Editing an antibody against a WYL domain-containing protein

The target is a WYL domain-containing protein from Ohtaekwangia, possibly a single domain of it. Its site is a mostly helical stretch near the start of the sequence, plus nearby loops and a strand.

Target sequence: MMTFHEKLSILNIMKEARQSIELTYNKRQVVQKCQIVQVINNEYIIIRQRKSFFSNVRAFLSIDAVDDIKID

Starting antibody Fv, heavy and light variable domains: VH: EVQLVQSGAEVKKPGESLNISCKASGYNFKKYSIAWVRQLPGKGLEWMGIIYPGLSITRYSPSFQGQVTISADKSISTAYLQWRSLKASDSAVYYCARRSIKRFYFQLWGRGTLVTVSS VL: QSVLTQPPSVSGAPGQRVTISCAGSSSNIGGYGAFYWYQQLPGTAPKLLIYGDNKRPSGVPDRFSGSKSGTSASLAITGLQAEDEADYYCQSTESPYSGISVFGTGTKVTVL

This is the structural model for those sequences.
């Protein structure tokens, strides 16, 4: 299981790479095909997730609540 | 089966260029990272930098930024450590080591490449 | 800049216990991640000995144990044996933002 600091390091790398990832969030929520837009105060992330060809959704998530990160 | 095979020992002169290699086998090269570690004669281990081939990201220790180039060729599962111009102080053993993205320790190591730069 | 400081050497008689300290500077190193330990036998590549502060990989005897306190870590070797004569390195990360790893200064263990 990743420590908080390991999660933070991985998320910063995914942001830099502009890598599409999948997050498991709050134990059960699967956030598919998202990219990290910003890391805020080393506590939160802003992600972007494409919902349709013309639509992107941004979300504000607590890093502590990220349970797993998978690289697409 | 799962291994890192490093290129052979090198004897060079100051000012010469050098490219040493670390060939990975037995695993998905793009799903892991490769770090380079220097060990000066009689001295400790120094983390030089790391490459994430599947992400096209390279990170360097501040002490090695601008001193060497770390690269990889995904088609042949090989990482490289390169010098533009060697110095006598570059004489050392250089190890490559594998890390997964989710773990911060190195369980798989190459056997090392001895580089001797004669003055 | 960031340093994990270890004693240059420690020694013990066969069967004794030795400990190796690994001290990180403040919150910049050793405070962000777990500690990892490596054994390097003469003329060989390093081998992972302890991960996640205190866990042993398969094949590492239980006489090797690790612990962490704040920004510092310790490796203990009990029942010291001649084959334990080697160099030992701790490792942690400099910062969770950079992903930069740092090895300790290294400790030579001598078996008397």
């Amino acid at each position: 299981m990743m420590t908080f600091h390991e999660k933070l390091s991985i998320l910063n790398i995914m942001k830099e790479a502009r890598q599409s990832i999948e997050l498991t969030y709050n134990k059960r929520q699967v956030v598919q095909k998202c990219q990290i837009v910003q890391v805020i105060n080393n506590e939160y992330i802003i992600i972007r997730q494409r919902k349709s060809f013309f639509s992107n959704v941004r979300a504000f998530l607590s890093i502590d609540a990220v349970d797993d990160i998978k690289i697409d | 089966e799962v291994q890192l095979v490093q290129s052979g020992a090198e004897v060079k002169k100051p000012g010469e260029s050098l490219n040493i290699s670390c060939k990975a086998s037995g695993y998905n090269f793009k799903k892991y990272s490769i770090a380079w570690v220097r060990q000066l004669p009689g001295k400790g281990l120094e983390w030089m930098g790391i490459i994430y081939p599947g992400l096209s990201i390279t990170r360097y220790s501040p002490s090695f930024q601008g001193q060497v180039t770390i690269s990889a060729d995904k088609s042949i599962s090989t990482a490289y450590l390169q010098w533009r111009s060697l110095k006598a102080s570059d004489s050392a053993v250089y190890y490559c080591a594998r890390r997964s993205i989710k773990r911060f320790y190195f369980q798989l190591w190459g056997r090392g490449t001895l580089v001797t730069v004669s003055s | 800049q960031s340093v994990l400081t270890q004693p240059p050497s420690v020694s013990g008689a066969p069967g004794q216990r030795v400990t190796i300290s690994c001290a990180g500077s403040s919150s910049n190193i050793g405070g962000y991640g777990a500690f990892y330990w490596y054994q390097q036998l003469p003329g060989t590549a390093p081998k992972l000995l302890i991960y996640g502060d205190n866990k042993r990989p398969s094949g590492v005897p239980d006489r090797f144990s690790g612990s962490k306190s704040g920004t510092s870590a310790s490796l203990a070797i009990t029942g010291l044996q001649a084959e334990d004569e080697a160099d030992y390195y701790c490792q942690s990360t400099e910062s969770p933002y950079s992903g930069i790893s740092v090895f300790g200064t290294g400790t030579k263990v001598t078996v008397l």

Numbering runs sequentially along each chain, not by an antibody scheme. All structures and outcomes here come from computation, not experiment.

At the start, the antibody's CDR-H2 loop meets target I13, E16, A17 and Q19. CDR-H3 spans the helix and strand, while the light-chain loops gather around target H5 to S9.

1. With heavy-chain L55->N and R59->S and light-chain G99->A, the mutant is predicted to associate less readily than the starting design, which we keep. Heavy-chain L55 originally rests against target A17 and Q19, and heavy-chain R59 forms a salt bridge with target E16. Giving up hydrophobic packing and a charge pair is a plausible cost, but the mutant cannot be placed reliably enough to confirm it.

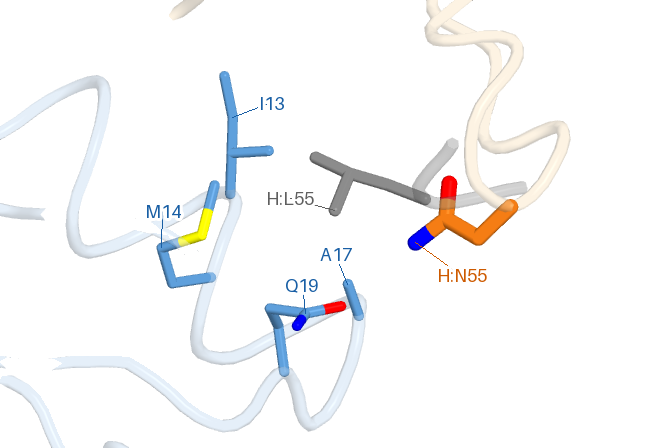
Heavy-chain L55->N laid onto the earlier pose near target I13, M14, A17 and Q19, with the old side chain gray, the new one orange and target residues blue. Each close-up shows one of several predicted models, with close polar atoms joined by dashes; the text follows the consensus of the predictions, so the two can differ.

2. Heavy-chain F104->L with light-chain Y32->I and G99->N gives a predicted gain in affinity, and all three edits carry forward. The leucine keeps the packing on target E6 and S9 and adds H5. The asparagine supplies a side chain where glycine has none, hydrogen-bonding to target S9 and touching I13, while the isoleucine largely lets go of target H5. Target E6 trades its hydrogen bond with light-chain Y36 for a salt bridge with heavy-chain R103. No single edit can take the credit.

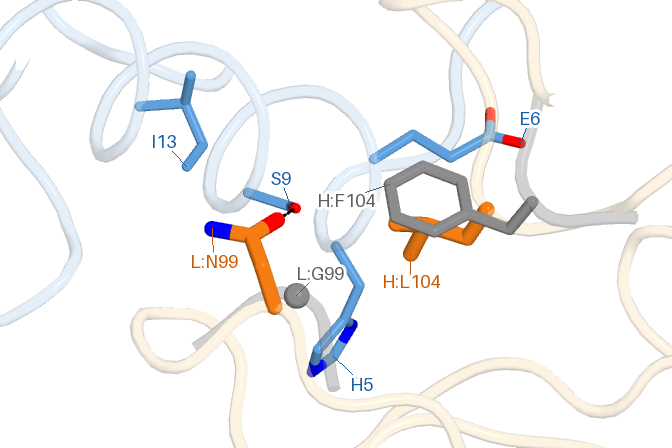
Heavy-chain F104->L and light-chain G99->N with target H5, E6, S9 and I13.

3. Heavy-chain I57->L and L104->Y with light-chain Y36->W compute as far worse than the best design so far and are dropped. Beforehand, heavy-chain I57 and L104 both lie against the target helix, and light-chain Y36 grazes target E6. Larger rings may crowd that surface, though there is no dependable pose to check.

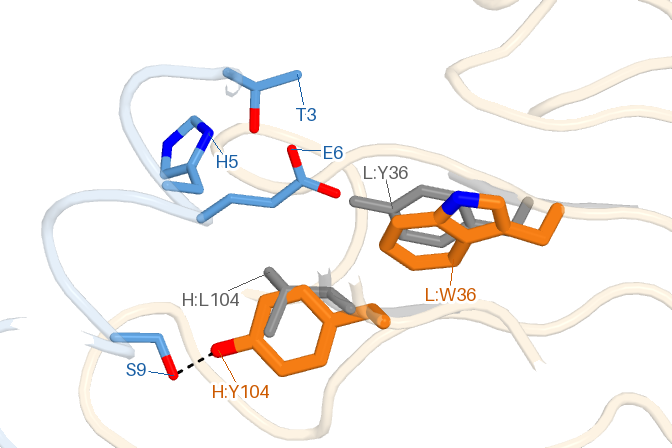
Heavy-chain L104->Y and light-chain Y36->W with target T3, H5, E6 and S9.

4. If we introduce heavy-chain R103->H and F106->Y with light-chain G33->S, predicted binding holds steady, and we keep mutant 2. The histidine replaces the salt bridge to target E6 with a hydrogen bond and packs against M2 and E6. The other two edited residues make little or no contact. New hydrogen bonds elsewhere to target H5 and E6 may offset the lost charge pair.

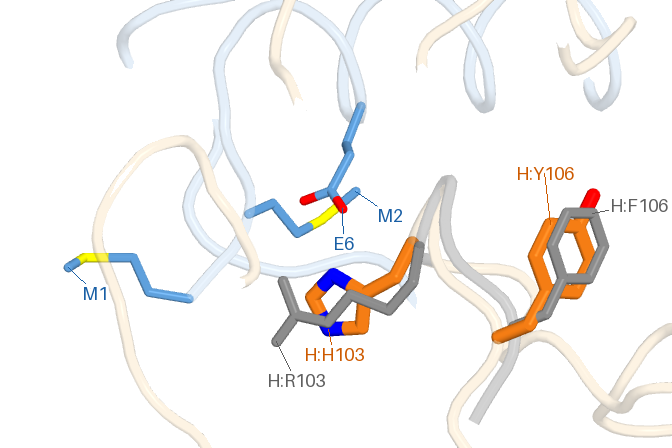
Heavy-chain R103->H and F106->Y with target M1, M2 and E6.

5. The modelled affinity with heavy-chain R59->Y roughly equals that of the best design so far, so arginine stays. Tyrosine exchanges the salt bridge to target E16 for a hydrogen bond and lies against I13 and E16. A neutral donor with added packing can apparently stand in for the charge.

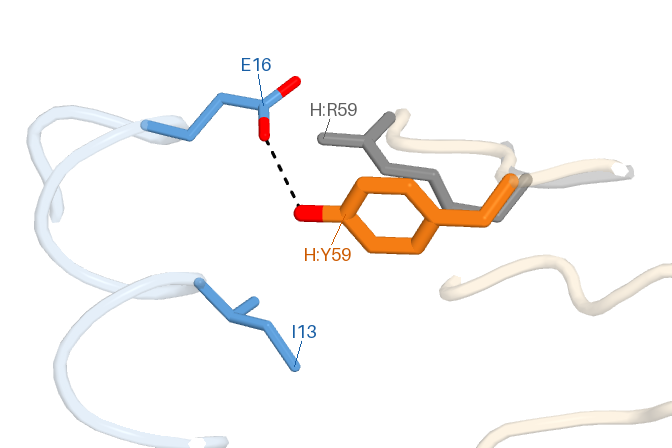
Heavy-chain R59->Y with target I13 and E16.

6. Heavy-chain I57->Q and L104->Y with light-chain I32->V are expected to make a far weaker binder and are discarded. Glutamine puts a polar group where isoleucine covers target I13, E16 and A17, while the light-chain edit shortens a residue that only brushes H5. The new contacts are uncertain. Tyrosine at heavy-chain 104 is shared with mutant 3, but so is the loss of heavy-chain I57, so either could be responsible.

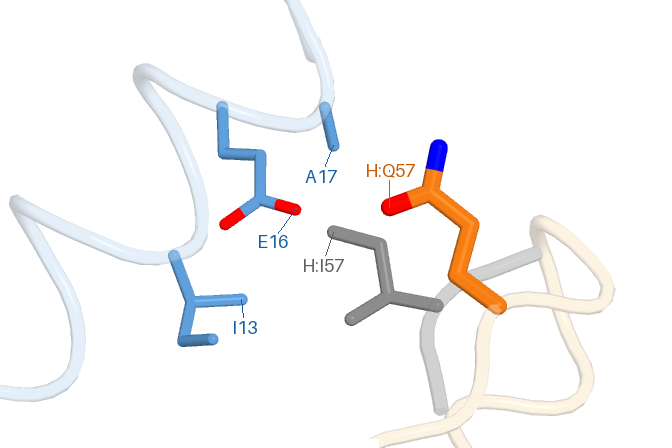
Heavy-chain I57->Q laid onto the earlier pose near target I13, E16 and A17.

7. With light-chain A34->D, the antibody is predicted to associate more readily, and this becomes the best design so far. Alanine at this CDR-L1 position has no lasting contact. Aspartate hydrogen-bonds to target T3, packs against T3 and H5, and makes a backbone hydrogen bond to H5. Light-chain I32 also settles against target F4, while light-chain N99 leaves I13. The gains seem to outweigh having the aspartate near negatively charged target E6.

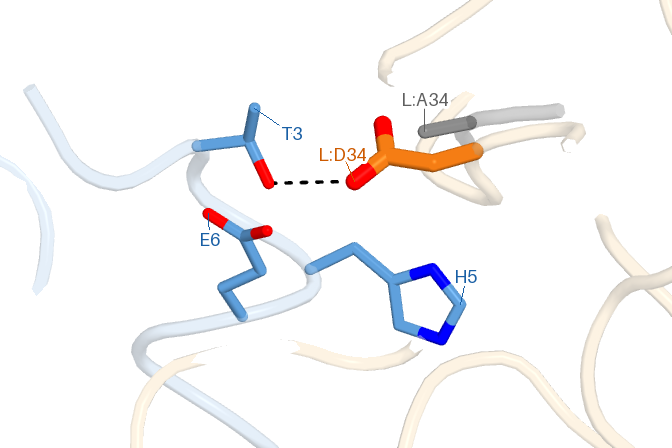
Light-chain A34->D with target T3, H5 and E6.

8. Heavy-chain I57->G and L104->I with light-chain Y36->T bring a computed loss in affinity and are set aside. Glycine gives up the packing on target I13, E16 and A17, and threonine loses a marginal touch on E6. Isoleucine, which branches closer to the backbone than leucine, keeps target H5 but misses E6 and S9. Thinner coverage of the helix probably explains the loss.

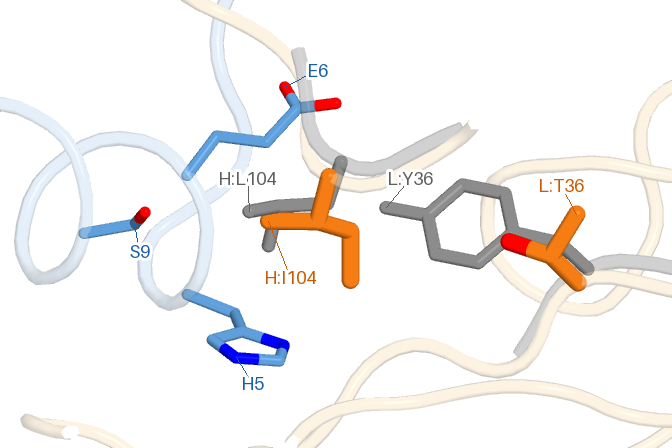
Heavy-chain L104->I and light-chain Y36->T with target H5, E6 and S9.

9. Light-chain D34->S computes as worse than the best design so far, so aspartate stays. Serine retains the backbone hydrogen bond to target H5 but loses the bond to T3 and the packing on both. Since alanine also fares worse, aspartate's reach toward T3 seems to matter more than relieving repulsion from target E6.

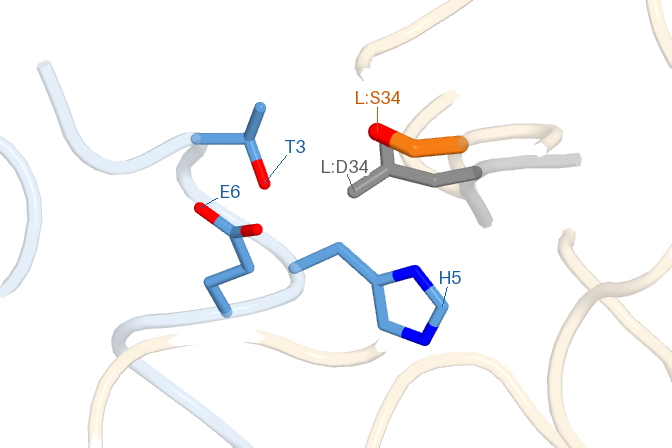
Light-chain D34->S with target T3, H5 and E6.

10. If we introduce heavy-chain Y52->H and R103->N with light-chain I32->T, we see much looser predicted binding, and we keep mutant 7. Histidine only skims target I13, where tyrosine packs. Asparagine touches target E6 without the salt bridge, and threonine loses isoleucine's contact with target F4. These losses may add up, but their shares cannot be separated.

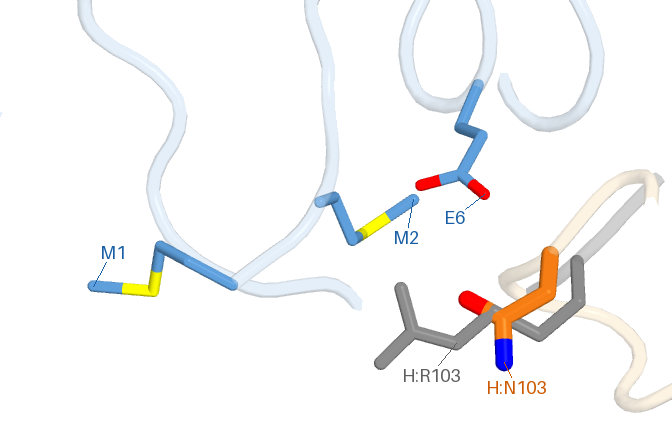
Heavy-chain R103->N with target M1, M2 and E6.

11. The predicted affinity with heavy-chain I57->R and K102->T and light-chain S92->D falls far below that of the best design so far, which stands. Heavy-chain K102 normally packs against target M2, pairs with D68 and hydrogen-bonds to the I69 backbone. Threonine, short and neutral, is unlikely to do the same. The other edits put charges beside target A17 and H5, but without a trustworthy pose the cause remains open.

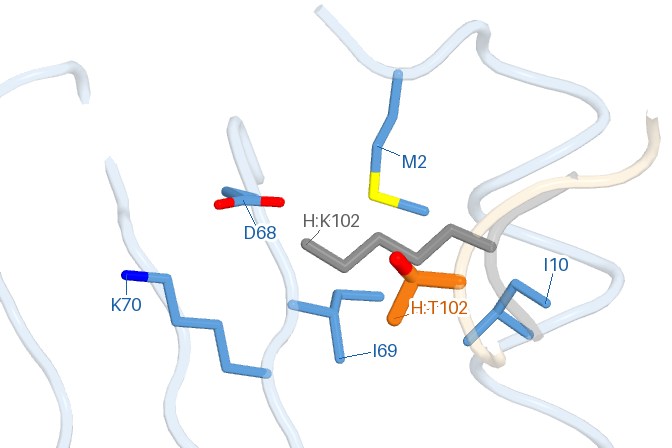
Heavy-chain K102->T with target M2, I10, D68, I69 and K70.

12. Heavy-chain R99->S with light-chain G33->S and Y97->S is expected to make a stronger binder, and all three edits carry forward. Light-chain S97 keeps tyrosine's contact with target L8 but loses N42. Before and after, heavy-chain 99 has no stable contact and light-chain 33 only grazes target H5. Heavy-chain I101 also loses its packing on target I10, so the contacts do not explain the gain.

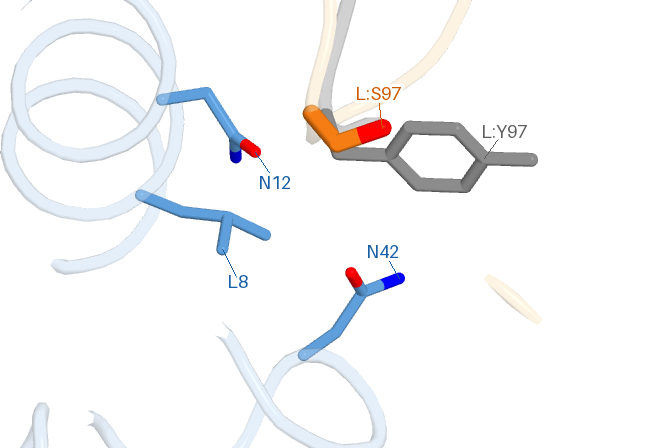
Light-chain Y97->S with target L8, N12 and N42.

13. With light-chain E94->L, the mutant is predicted to associate about as readily as the best design so far and is not adopted. Neither side chain at this CDR-L3 position engages the target, which may be why removing the charge matters little.

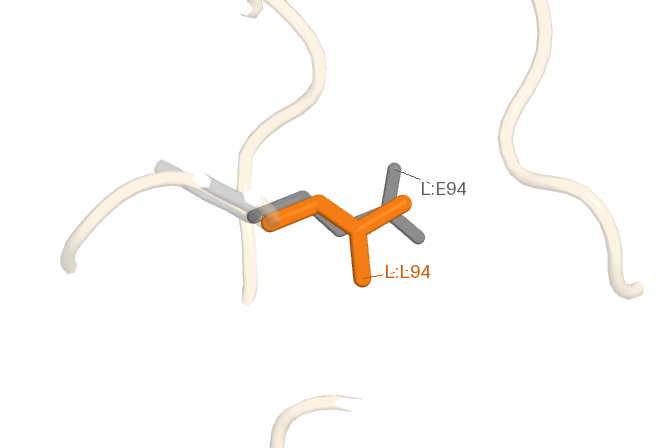
Light-chain E94->L, with no target residue close enough to draw.

14. Light-chain P96->L gives essentially no change in computed affinity, so proline stays. Proline by now only brushes target H5, L8 and S9, whereas leucine packs against H5 alone. Firmer but narrower contact appears to be an even trade.

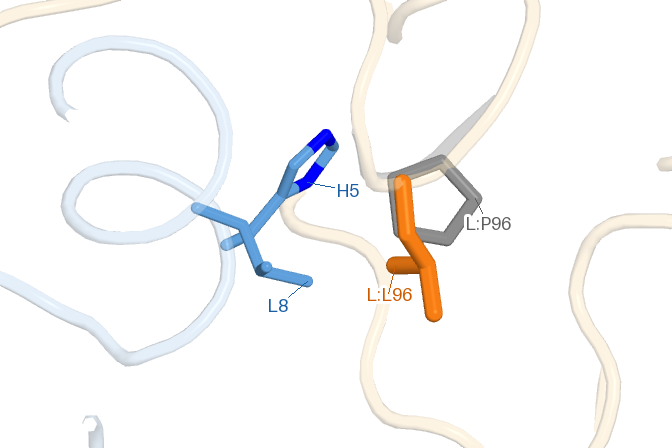
Light-chain P96->L with target H5 and L8.

15. Heavy-chain I101->L with light-chain S33->E and S98->A computes as about equivalent, and we keep mutant 12. Leucine loosens the packing on target M14 and I71, and glutamate, like serine, hardly reaches H5. Alanine replaces a backbone hydrogen bond to target S9 with packing on H5 and S9. Neighbouring contacts both form and break, and the changes seem to cancel.

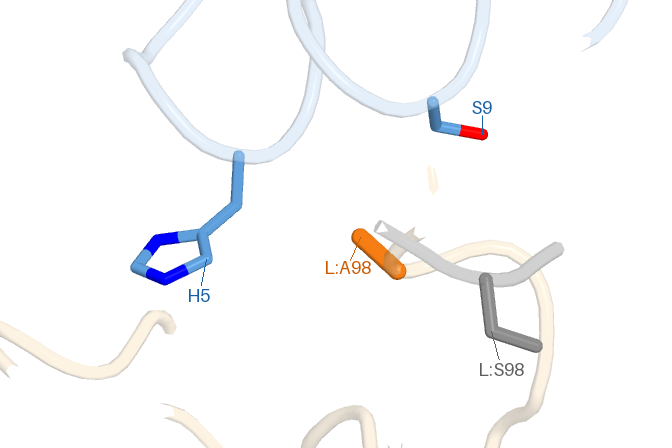
Light-chain S98->A with target H5 and S9.

16. If we introduce light-chain S95->N, predicted binding stays level, and serine is retained. Both residues make only glancing contact with target H5, so the larger amide apparently finds no new partner.

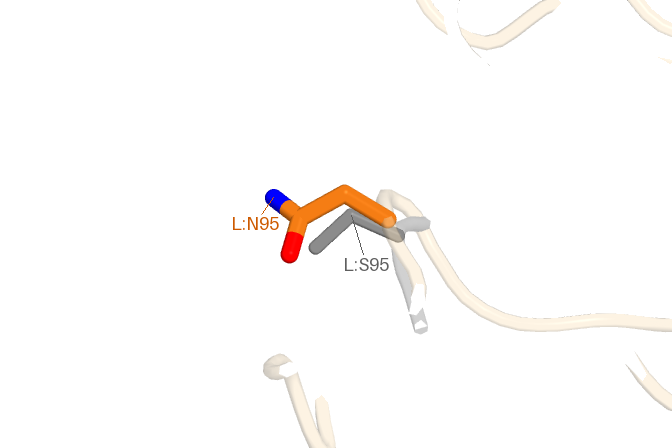
Light-chain S95->N, with no target residue close enough to draw.

17. The modelled affinity with light-chain G31->S, S95->N and S98->T about matches that of the best design so far, and none is kept. Light-chain 31 still has no stable contact, and light-chain 95 still skims target H5. Threonine loses the backbone hydrogen bond to target S9, suggesting, as in mutant 15, that this bond is dispensable.

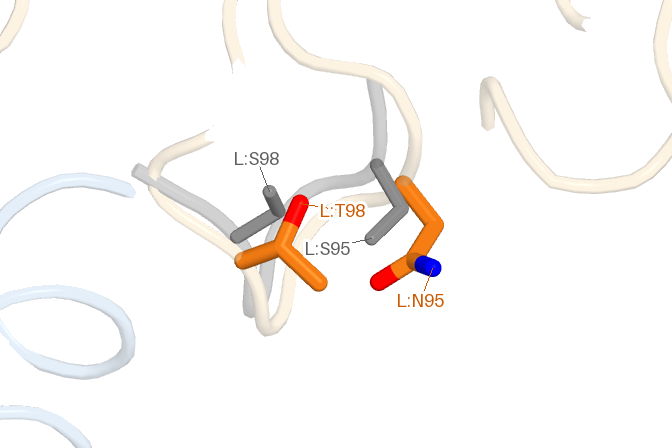
Light-chain S98->T and S95->N, with no target residue close enough to draw.

18. Heavy-chain Q107->D is expected to leave the binder about equally strong and is not carried forward. This CDR-H3 position has no lasting target contact with either residue, so the new charge probably has little to act on.

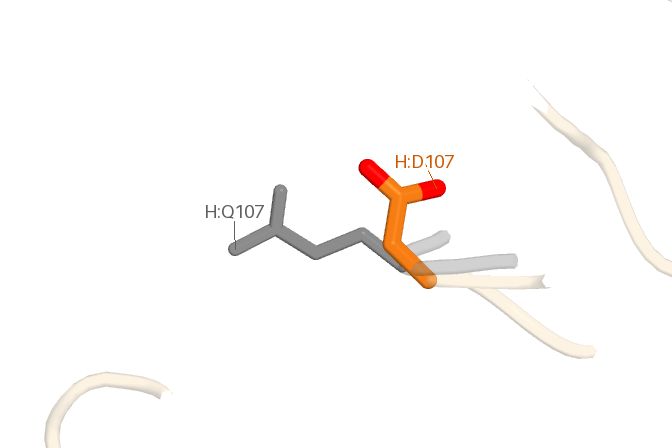
Heavy-chain Q107->D, with no target residue close enough to draw.

The overall best is mutant 12, which carries heavy-chain R99->S and F104->L and light-chain Y32->I, G33->S, A34->D, Y97->S and G99->N. It is predicted to bind far better than the start, with moderate confidence in the modelled interface.

Final sequence: VH: EVQLVQSGAEVKKPGESLNISCKASGYNFKKYSIAWVRQLPGKGLEWMGIIYPGLSITRYSPSFQGQVTISADKSISTAYLQWRSLKASDSAVYYCARSSIKRLYFQLWGRGTLVTVSS VL: QSVLTQPPSVSGAPGQRVTISCAGSSSNIGGISDFYWYQQLPGTAPKLLIYGDNKRPSGVPDRFSGSKSGTSASLAITGLQAEDEADYYCQSTESPSSNISVFGTGTKVTVL

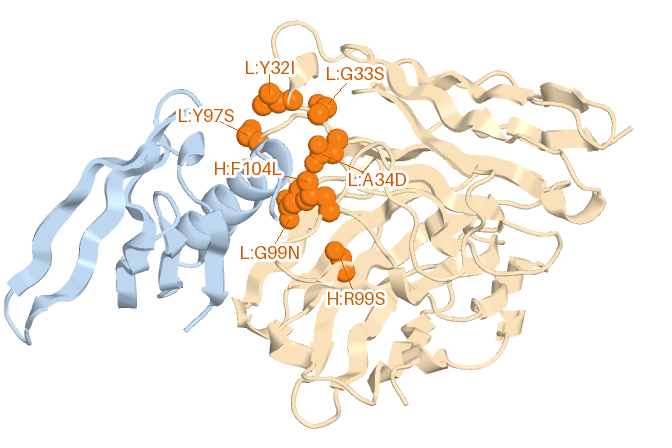
The final complex, with the target pale blue, the binder pale orange and side chains that differ from the start as orange spheres.

What the predictions favor most clearly is aspartate at light-chain 34, reaching target T3 and H5, since it beats both alanine and serine in single edits. They also favor aliphatic side chains along the helix: light-chain I32 on target F4, heavy-chain L104 on H5, E6 and S9, and heavy-chain L55 and I57 around A17. That evidence comes from combined edits, as does the support for light-chain N99 beside target I13.

The target's acidic residues appear to want positive or hydrogen-bonding partners: heavy-chain K102 for D68, arginine or histidine at heavy-chain 103 for E6, and arginine or tyrosine at heavy-chain 59 for E16. With the same caution about combined edits, the predictions argue against short polar residues at those three positions, against replacing heavy-chain I57, and against tyrosine or isoleucine at heavy-chain 104. The edits tried at light-chain 94 to 96 and 98, and at heavy-chain 107, make little predicted difference.